User: The target is a membrane protein from Actinokineospora.

Target sequence: MMNLLVPTKPTSPPTAASRTGWGLGGAFFLAFGVFEMVEHGGTTWATGLIGALAPDIPLLFGFWGKGLAKSQLSPKVVPFYNATHHWLPPVLVIAWFSLMTETNDEAAPGFTLGVMWLAHIMVDRAFGYGPRNRAGFQRWQGDPA

Starting binder: LRLPNPSDSFDENKYRYFLIFTILFLLKGQPEAVYDLVEEAIGEDPDEVEEIADEIYEAFRRL

Predicted structure:
């Protein structure tokens, strides 16, 4: 019997090369975002901090549920955590404010939010974190036996 | 749509240059980013997602 109908394998654990790439990218994006926060100040300072910190708000509810195993995020929180840790939303924010505004001053608050948000995600990937499966574990861990 | 304009200074275009770099970094430099995108789009079979993502990533590499 072919195993084509067996539940799919998780992705492999992140390699050192992968984590290094995310780490270097994360450091670069973080530096760029902080420079923009300093250069523009004001609202851009606030949006930069929000981008850097807000993605982890779902983690405040990470023990929502009973009987969680070690390293398990509550399955109820997983959709929210995955949404704030997917790289596409912050890229869309960067794109919108880069392409649809008339000046850098107009763009800076939104652009910087997106850059700091993406920097947050990249740094998480450098530490070996990433999107969670439906059970609340890292994709590559699968469900515990 | 405010595309980069060679007549403008680098500073005036820097956000759009940064956007281009961001896209290249993710799609040509980080295979996991392509996997994430394919998983979101078609979702349920990691083997199928991985196979499609590998094809797409290799196509991006050739650009």
């Amino acid at each position: 019997m072919m195993n084509l109908l067996v539940p799919t394998k998780p992705t492999s654990p992140p390699t050192a090369a992968s984590r290094t790439g995310w780490g270097l990218g994360g450091a670069f994006f973080l530096a760029f975002g902080v420079f923009e926060m300093v250069e523009h100040g004001g609202t851009t300072w606030a949006t930069g901090l929000i981008g850097a910190l807000a993605p982890d708000i779902p983690l405040l509810f990470g023990f929502w549920g009973k009987g969680l195993a070690k390293s398990q995020l509550s399955p109820k929180v997983v959709p929210f955590y995955n949404a704030t840790h997917h790289w596409l939303p912050p890229v869309l924010v960067i794109a919108w404010f880069s392409l649809m505004t008339e000046t850098n001053d107009e763009a800076a608050p939104g652009f910087t939010l997106g850059v700091m948000w993406l920097a947050h995600i990249m740094v998480d990937r450098a530490f070996g974190y990433g999107p969670r499966n439906r059970a609340g574990f890292q994709r590559w861990q699968g469900d515990p036996a | 749509l405010r595309l980069p304009n060679p007549s403008d200074s680098f500073d005036e275009n820097k956000y759009r240059y940064f956007l281009i770099f961001t896209i290249l970094f993710l799609l040509k430099g980080q295979p996991e980013a392509v996997y994430d995108l394919v998983e979101e789009a078609i979702g349920e079979d990691p083997d199928e997602v991985e196979e499609i993502a590998d094809e797409i990533y290799e196509a991006f590499r050739r650009l």

All structures and binding outcomes here are computed predictions, not measurements.

Step 1: is E12F/F18Y/L27M an upgrade?

Expert: No, a large predicted downgrade, with no reliable pose. The binder's Phe18 originally lies against the target's Phe28, Phe29, Phe32, Phe111 and Val115, where an added hydroxyl could lack a partner. But binder Leu27, on target Trp87, and the peripheral Glu12 also change, so the cause is uncertain.

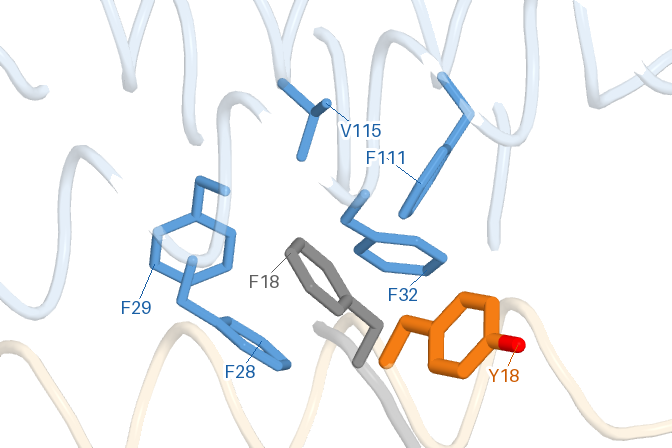
F18Y beside target Phe28, Phe29, Phe32 and Phe111, with the old side chain gray, the new one orange and target residues blue. These views use one predicted model apiece and draw its polar contacts as dashes; a bond that most other predictions lack is treated as absent in the text.

User: Step 2: rate E32L/D36E/L37D as positive, negative or null for affinity.

Expert: Strongly negative, the prediction says. At binder position 32, leucine loses the hydrogen bond to target Ser18. The binder's Glu36 keeps a salt bridge to target Arg139 but gives up Arg125 and Trp87. Its new Asp37 pairs with those arginines, yet replacing leucine with a charge beside Trp87 may be costly.

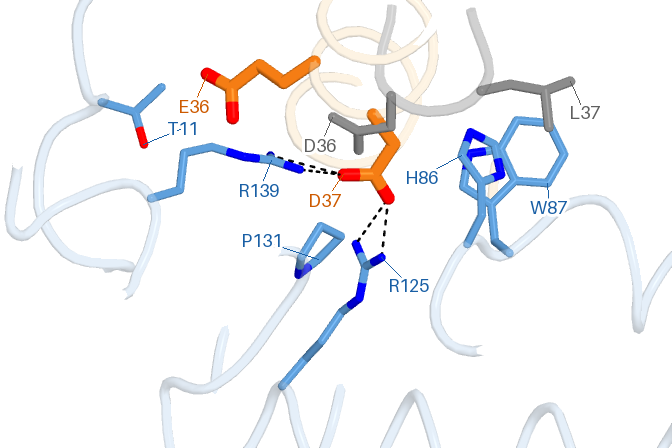
L37D and D36E near target Trp87, Arg125 and Arg139, with the old binder laid onto the new pose.

User: Step 3: is Y15W/L19D/A33K worth pursuing for binding?

Expert: No, it is predicted to bind far worse and has no convincing placement. Tryptophan lacks the hydroxyl of binder Tyr15, which hydrogen-bonds to target Glu36 and His40. Aspartate brings charge to where binder Leu19 meets the target's greasy Ile94, Ala95 and Leu99, and Lys33 adds bulk by target Trp87. Any of these could hurt.

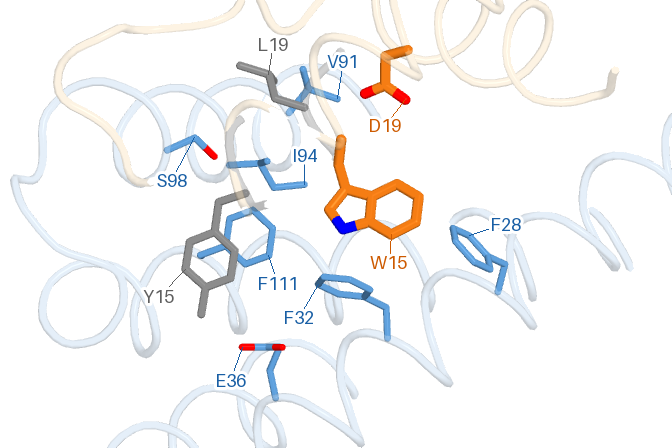
Y15W and L19D laid onto the earlier pose, near target Glu36, Ile94, Ser98 and Phe111.

User: Step 4: R16Q/A33M/Y35L would impair recognition of the target. True?

Expert: True, modelled recognition is badly impaired, leaving no trustworthy pose. In the starting binder, Arg16 rests on target Ser98 and Leu99, Ala33 on Trp87, and Tyr35 on Thr11 and Arg139. Methionine may be too large beside Trp87, and leucine lacks tyrosine's flat face for the arginine.

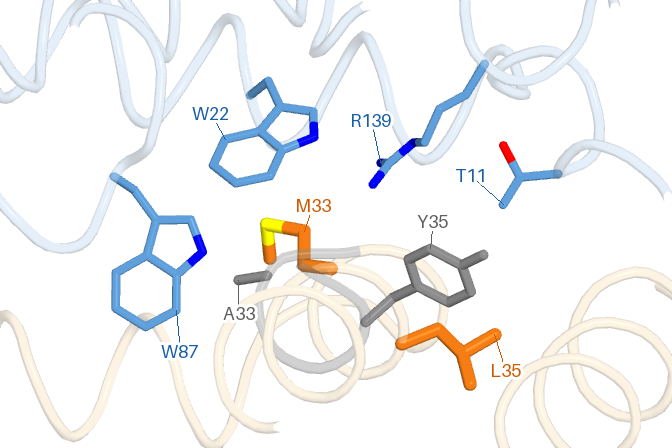
A33M and Y35L laid onto the earlier pose, near target Thr11, Trp22, Trp87 and Arg139.

User: Step 5: does L26N/L27R/D47S disrupt the binder's association with the target?

Expert: Yes, predicted association is severely disrupted, and no clear pose emerges. Binder Leu26 covers target Trp22 and Trp87, and Leu27 also meets Trp87. Making them polar probably removes useful hydrophobic packing. Binder Asp47 only grazes target Lys9, so it seems a less likely cause.

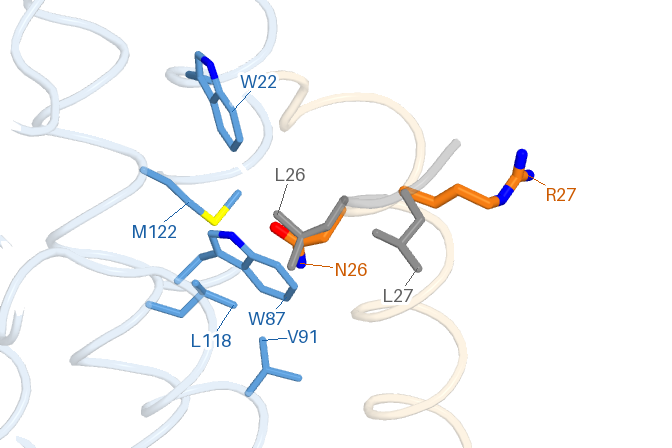
L26N and L27R near target Trp22, Trp87 and Val91.

User: Step 6: if A33N/E44D/P46D were made, would it lose grip on the target?

Expert: Yes, its grip is expected to loosen greatly, with no dependable pose. Binder Ala33 sits against target Trp87, hydrogen-bonding through its backbone, and asparagine may crowd that approach. Binder Glu44 and Pro46 have little target contact, though losing proline could affect the start of the third helix.

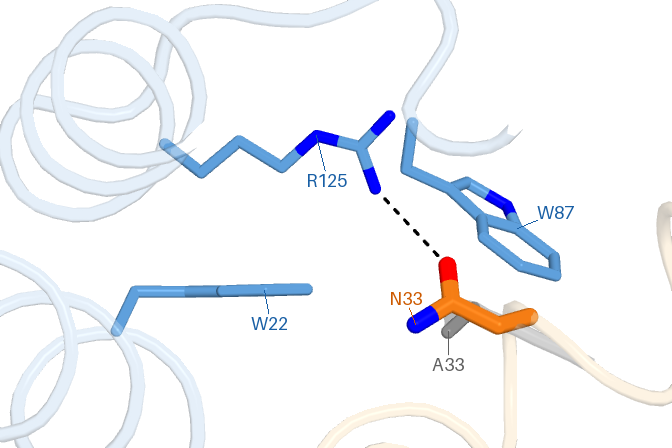
A33N near target Trp22, Trp87 and Arg125.

User: Step 7: is L1F/E12F/E32T an upgrade?

Expert: No, a large computed downgrade. Binder Phe1 adds target Met100 to its Leu99 contact, while Phe12 stays marginal. Binder Thr32 hydrogen-bonds to target Trp22 instead of Ser18. Losing the acid or exposing aromatic rings might matter, but the contacts don't explain so large a drop.

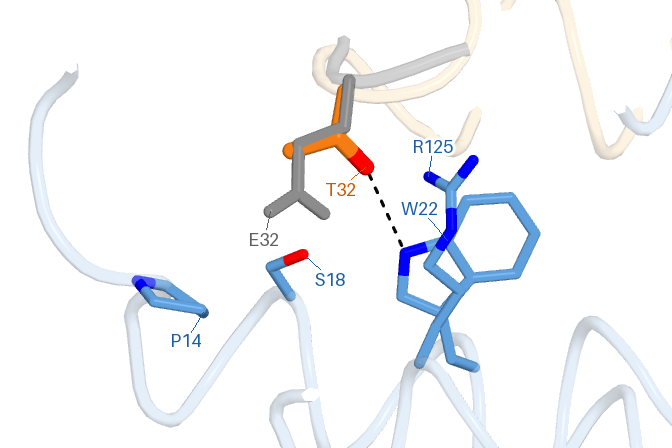
E32T near target Ser18, Trp22 and Arg125.

User: Step 8: is L26A/Y35F/E39D positive, negative or null for affinity?

Expert: Very negative, most likely; the model cannot place it reliably. Alanine removes much of the binder's Leu26 surface against target Trp22 and Trp87. Near target Arg139, binder Tyr35 loses its hydroxyl and the salt-bridging Glu39 is shortened. Both regions may suffer from reduced reach.

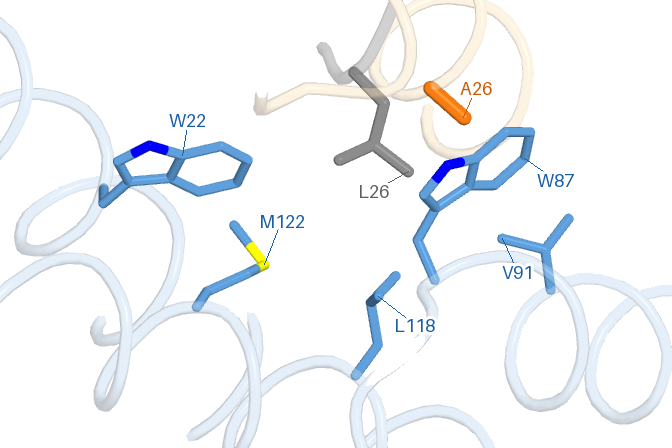
L26A near target Trp22, Trp87 and Met122.

User: Step 9: is R16L/F25Y/A41L worth pursuing for binding?

Expert: No, it is predicted to bind worse. Binder Leu16 keeps arginine's contacts with target Ser98 and Leu99, and Leu41 stays off the interface. Binder Tyr25 trades packing on target Trp22 for hydrogen bonds to the backbone of Gly21 and Gly25. Elsewhere, binder Tyr15 stops packing against target Ser98. These mixed changes don't identify a culprit.

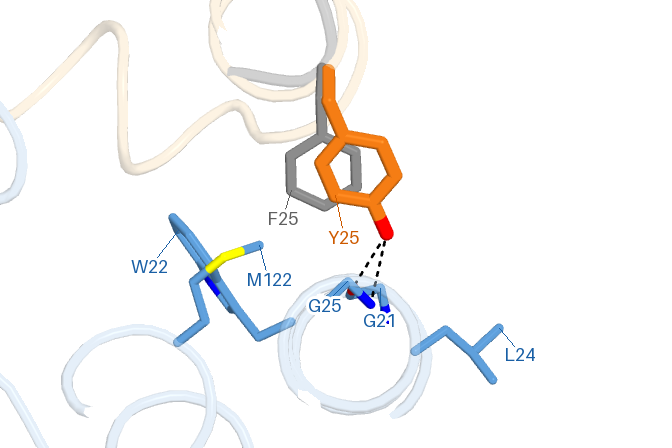
F25Y near target Gly21, Trp22, Gly25 and Met122.

User: Step 10: R16L/P46D/D47E would impair recognition. True?

Expert: True, predicted recognition falls sharply, with no credible pose. Binder Pro46 and Asp47 only brush target Lys9, so their contacts explain little. Leucine at binder position 16 again features in a loss, perhaps because the site by target Ser98 prefers a polar side chain.

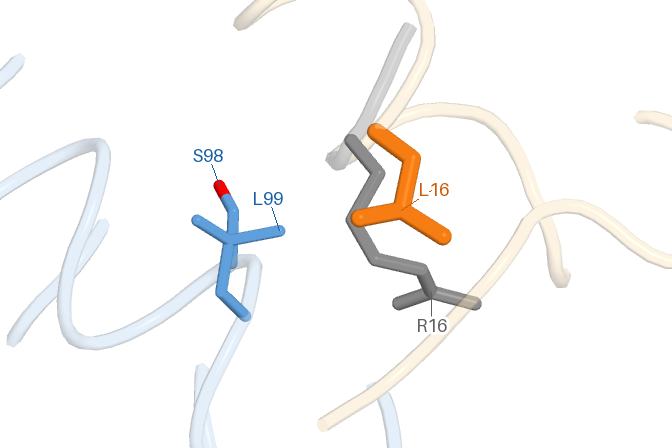
R16L beside target Ser98 and Leu99.

User: Step 11: does L19Y/Q30S/Y35S disrupt association?

Expert: Yes, heavily in the model, which finds no reliable arrangement. Tyrosine may overfill binder Leu19's place against target Ile94, Ala95, Ser98 and Leu99. The serines remove most of the surface that binder Gln30 offers target Gly21 and Trp22, and that Tyr35 offers Thr11 and Arg139.

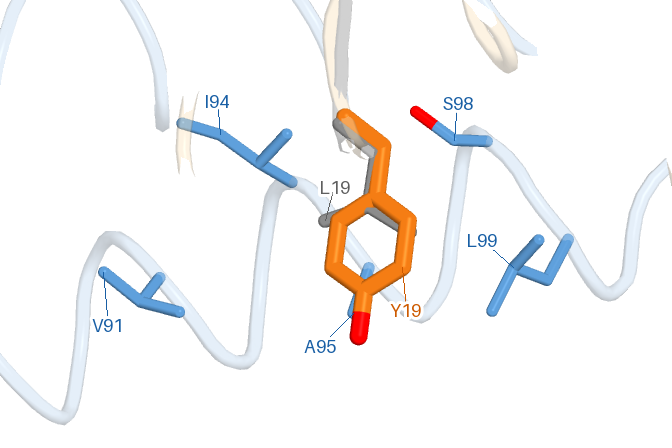
L19Y near target Ile94, Ala95, Ser98 and Leu99.

User: Step 12: would R2L/A33Q/Y35F lose grip on the target?

Expert: Yes, its predicted grip loosens greatly, and its position is unresolved. Binder Arg2 normally lies along target Leu99 and Glu102, hydrogen-bonding to their backbone, and leucine has no polar tip to contribute. Binder Tyr35 again loses its hydroxyl. Every enlargement of binder Ala33 so far accompanies a lost pose, suggesting little room by target Trp87.

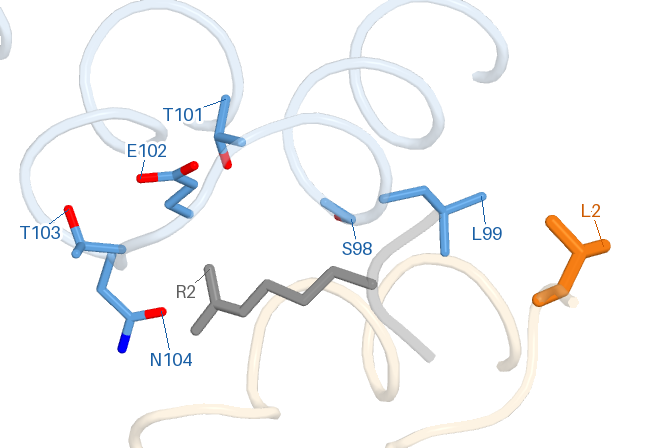
R2L laid onto the earlier pose, near target Leu99, Glu102 and Asn104.

User: Step 13: is R16Q/F25L/D45N an upgrade?

Expert: No, a large downgrade by prediction. Binder Leu25 touches target Phe29 but abandons Trp22, Gly25 and Met122, suggesting that this spot needs a ring. Binder Gln16 swaps packing for a hydrogen bond to target Ser98's backbone, while Tyr15 and Leu19 lose some contact with that serine. Binder Asn45 makes no lasting contact.

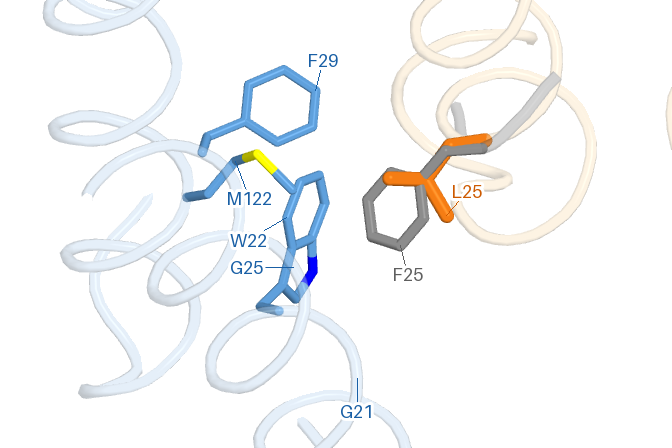
F25L near target Trp22, Gly25, Phe29 and Met122.

User: Step 14: rate R16Q/E32D/E40L for affinity.

Expert: Positive, most likely, and this variant becomes the current lead. Binder Asp32 keeps the hydrogen bond to target Ser18, adds hydrogen bonding and packing with Trp22, and forms a salt bridge with Arg125. The shorter acid seems to fit this polar cluster better. Binder Gln16 again bonds to target Ser98's backbone, and Leu40 only skims His86 and Leu88. Asp32 is the likeliest contributor, though it is never tested alone.

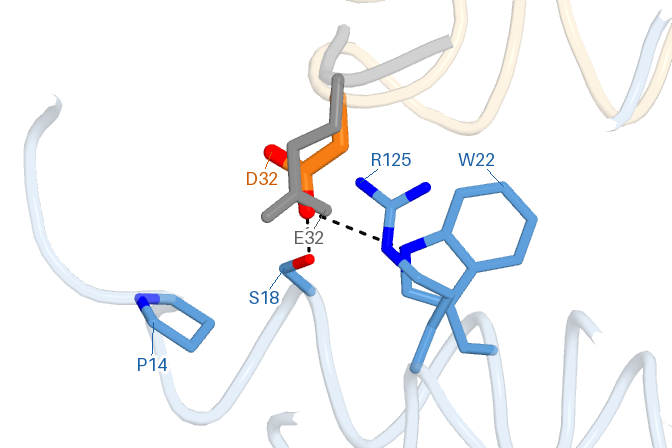
E32D near target Ser18, Trp22 and Arg125.

User: Step 15: is L24E/F25Y/E44D worth pursuing on that background?

Expert: Yes, it is predicted to bind better and becomes the current lead. Binder Tyr25 leaves target Trp22, keeps packing on Gly25 and Met122, and hydrogen-bonds to the backbone of Gly21 and Gly25, which glycine leaves accessible. Those bonds also appear in step 9's loss, so they don't guarantee a gain. Binder Glu24 has no stable target contact, but may suit an exposed position better than leucine. Binder Asp44 drops the lead's salt bridge to target Arg134, while neighboring Asp45 gains one with Lys9.

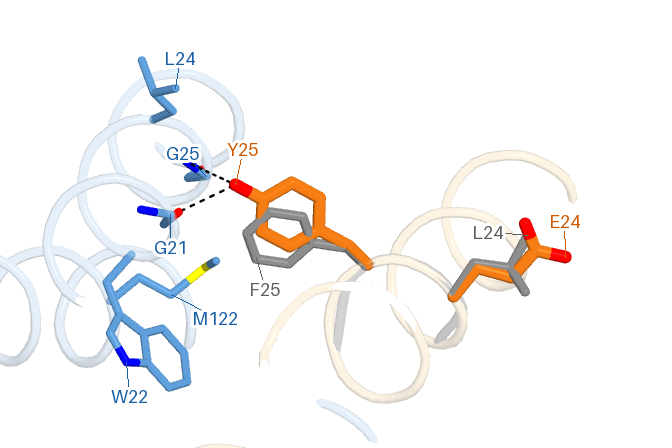
F25Y and L24E near target Gly21, Trp22, Gly25 and Met122.

User: Step 16: R2L/Y25K/E39Q would impair recognition. True?

Expert: True, computed recognition is far poorer than the current lead's. Binder Leu2 loses arginine's hold on target Leu99, Glu102, Thr103 and Asn104. Binder Lys25 still bonds to target Gly21 but loses the ring's packing on Gly25 and Met122. Binder Gln39 reduces the salt bridge with target Arg139 to a hydrogen bond. Each plausibly contributes.

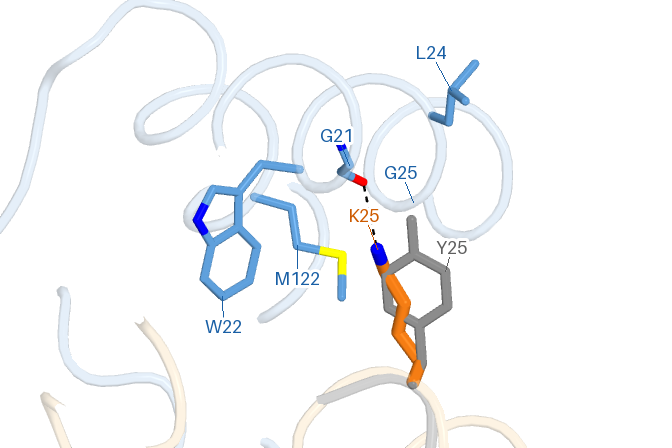
Y25K near target Gly21, Gly25 and Met122.

User: Step 17: does Q16L/Q30L/D47E disrupt association?

Expert: Yes, predicted association is much weaker. Binder Leu16 and Leu30 both touch the target, but lose the glutamines' hydrogen bonds to the backbone of target Ser98 and Ser18, respectively. Binder Glu47 keeps its charge yet loses the salt bridge to target Lys9, as does nearby Asp45. Packing apparently cannot replace these polar links.

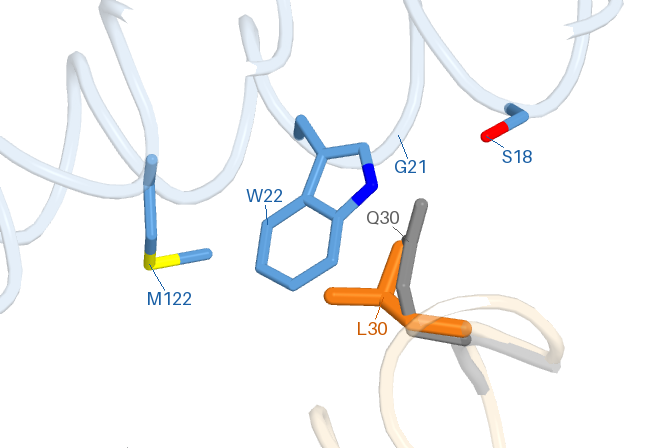
Q30L near target Ser18, Gly21 and Trp22.

User: Step 18: would L27M/Q30E/E50Y lose grip?

Expert: Yes, its modelled grip loosens greatly. Binder Met27 stays on target Trp87, and Tyr50 trades a hydrogen bond to Ser12 for packing along Pro7 to Pro10. Binder Glu30 bonds to target Ser18 and Trp22, but Asp32 loses its hydrogen bond to Trp22 and salt bridge to Arg125. The neighboring acids may compete for the same site.

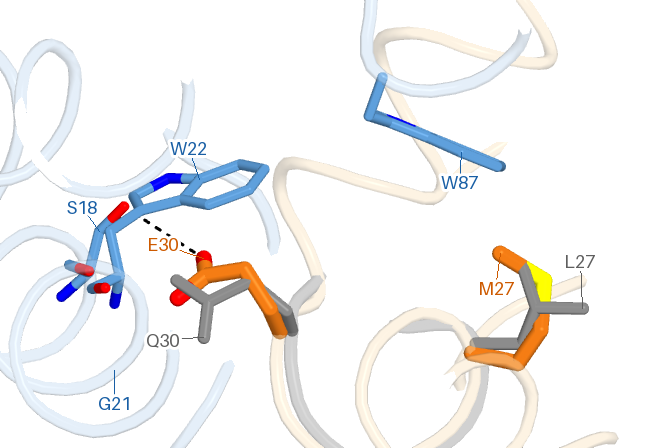
Q30E and L27M near target Ser18, Gly21, Trp22 and Trp87.

User: Which design is best overall, and what does this target want?

Expert: The step 15 design, predicted to bind far better than the start, with a confidently modelled interface. It carries R16Q/E32D/E40L and L24E/F25Y/E44D.

Final binder: LRLPNPSDSFDENKYQYFLIFTIEYLLKGQPDAVYDLVELAIGDDPDEVEEIADEIYEAFRRL

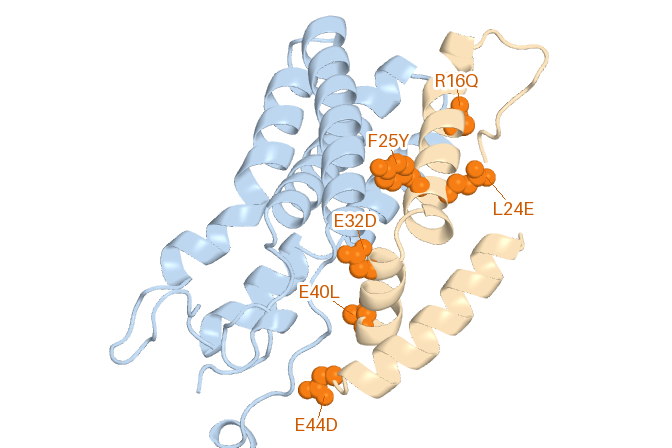
The final complex, with the target pale blue, the binder pale orange and side chains that differ from the start as orange spheres.

The predictions favor a largely hydrophobic first helix. Binder Phe18 and Phe21 meet the target's phenylalanines around Phe29, Leu19 meets Ile94 and Leu99, and Leu26 and Leu27 cover Trp87. Binder position 25 suits an aromatic ring against target Gly25 and Met122.

Polar links flank this core. Binder Tyr15 bonds to target Glu36 and His40, Arg2 to Leu99 and Asn104, Gln16 to Ser98, and Gln30 to Ser18. On the second helix, the models favor small Ala33 and hydrophobic Leu37 against target Trp87, Tyr35 against Arg139, and acids at 32, 36 and 39 facing Arg125 and Arg139. Binder Asp45 and Asp47 pair with target Lys9.

Since substitutions always come in groups, individual preferences remain inferences. The predictions argue against enlarging binder Ala33, putting charge in the hydrophobic core, removing the ring at 25, adding an acid at 30, or replacing the hydrogen-bonding side chains at 2, 16 and 30 with leucine.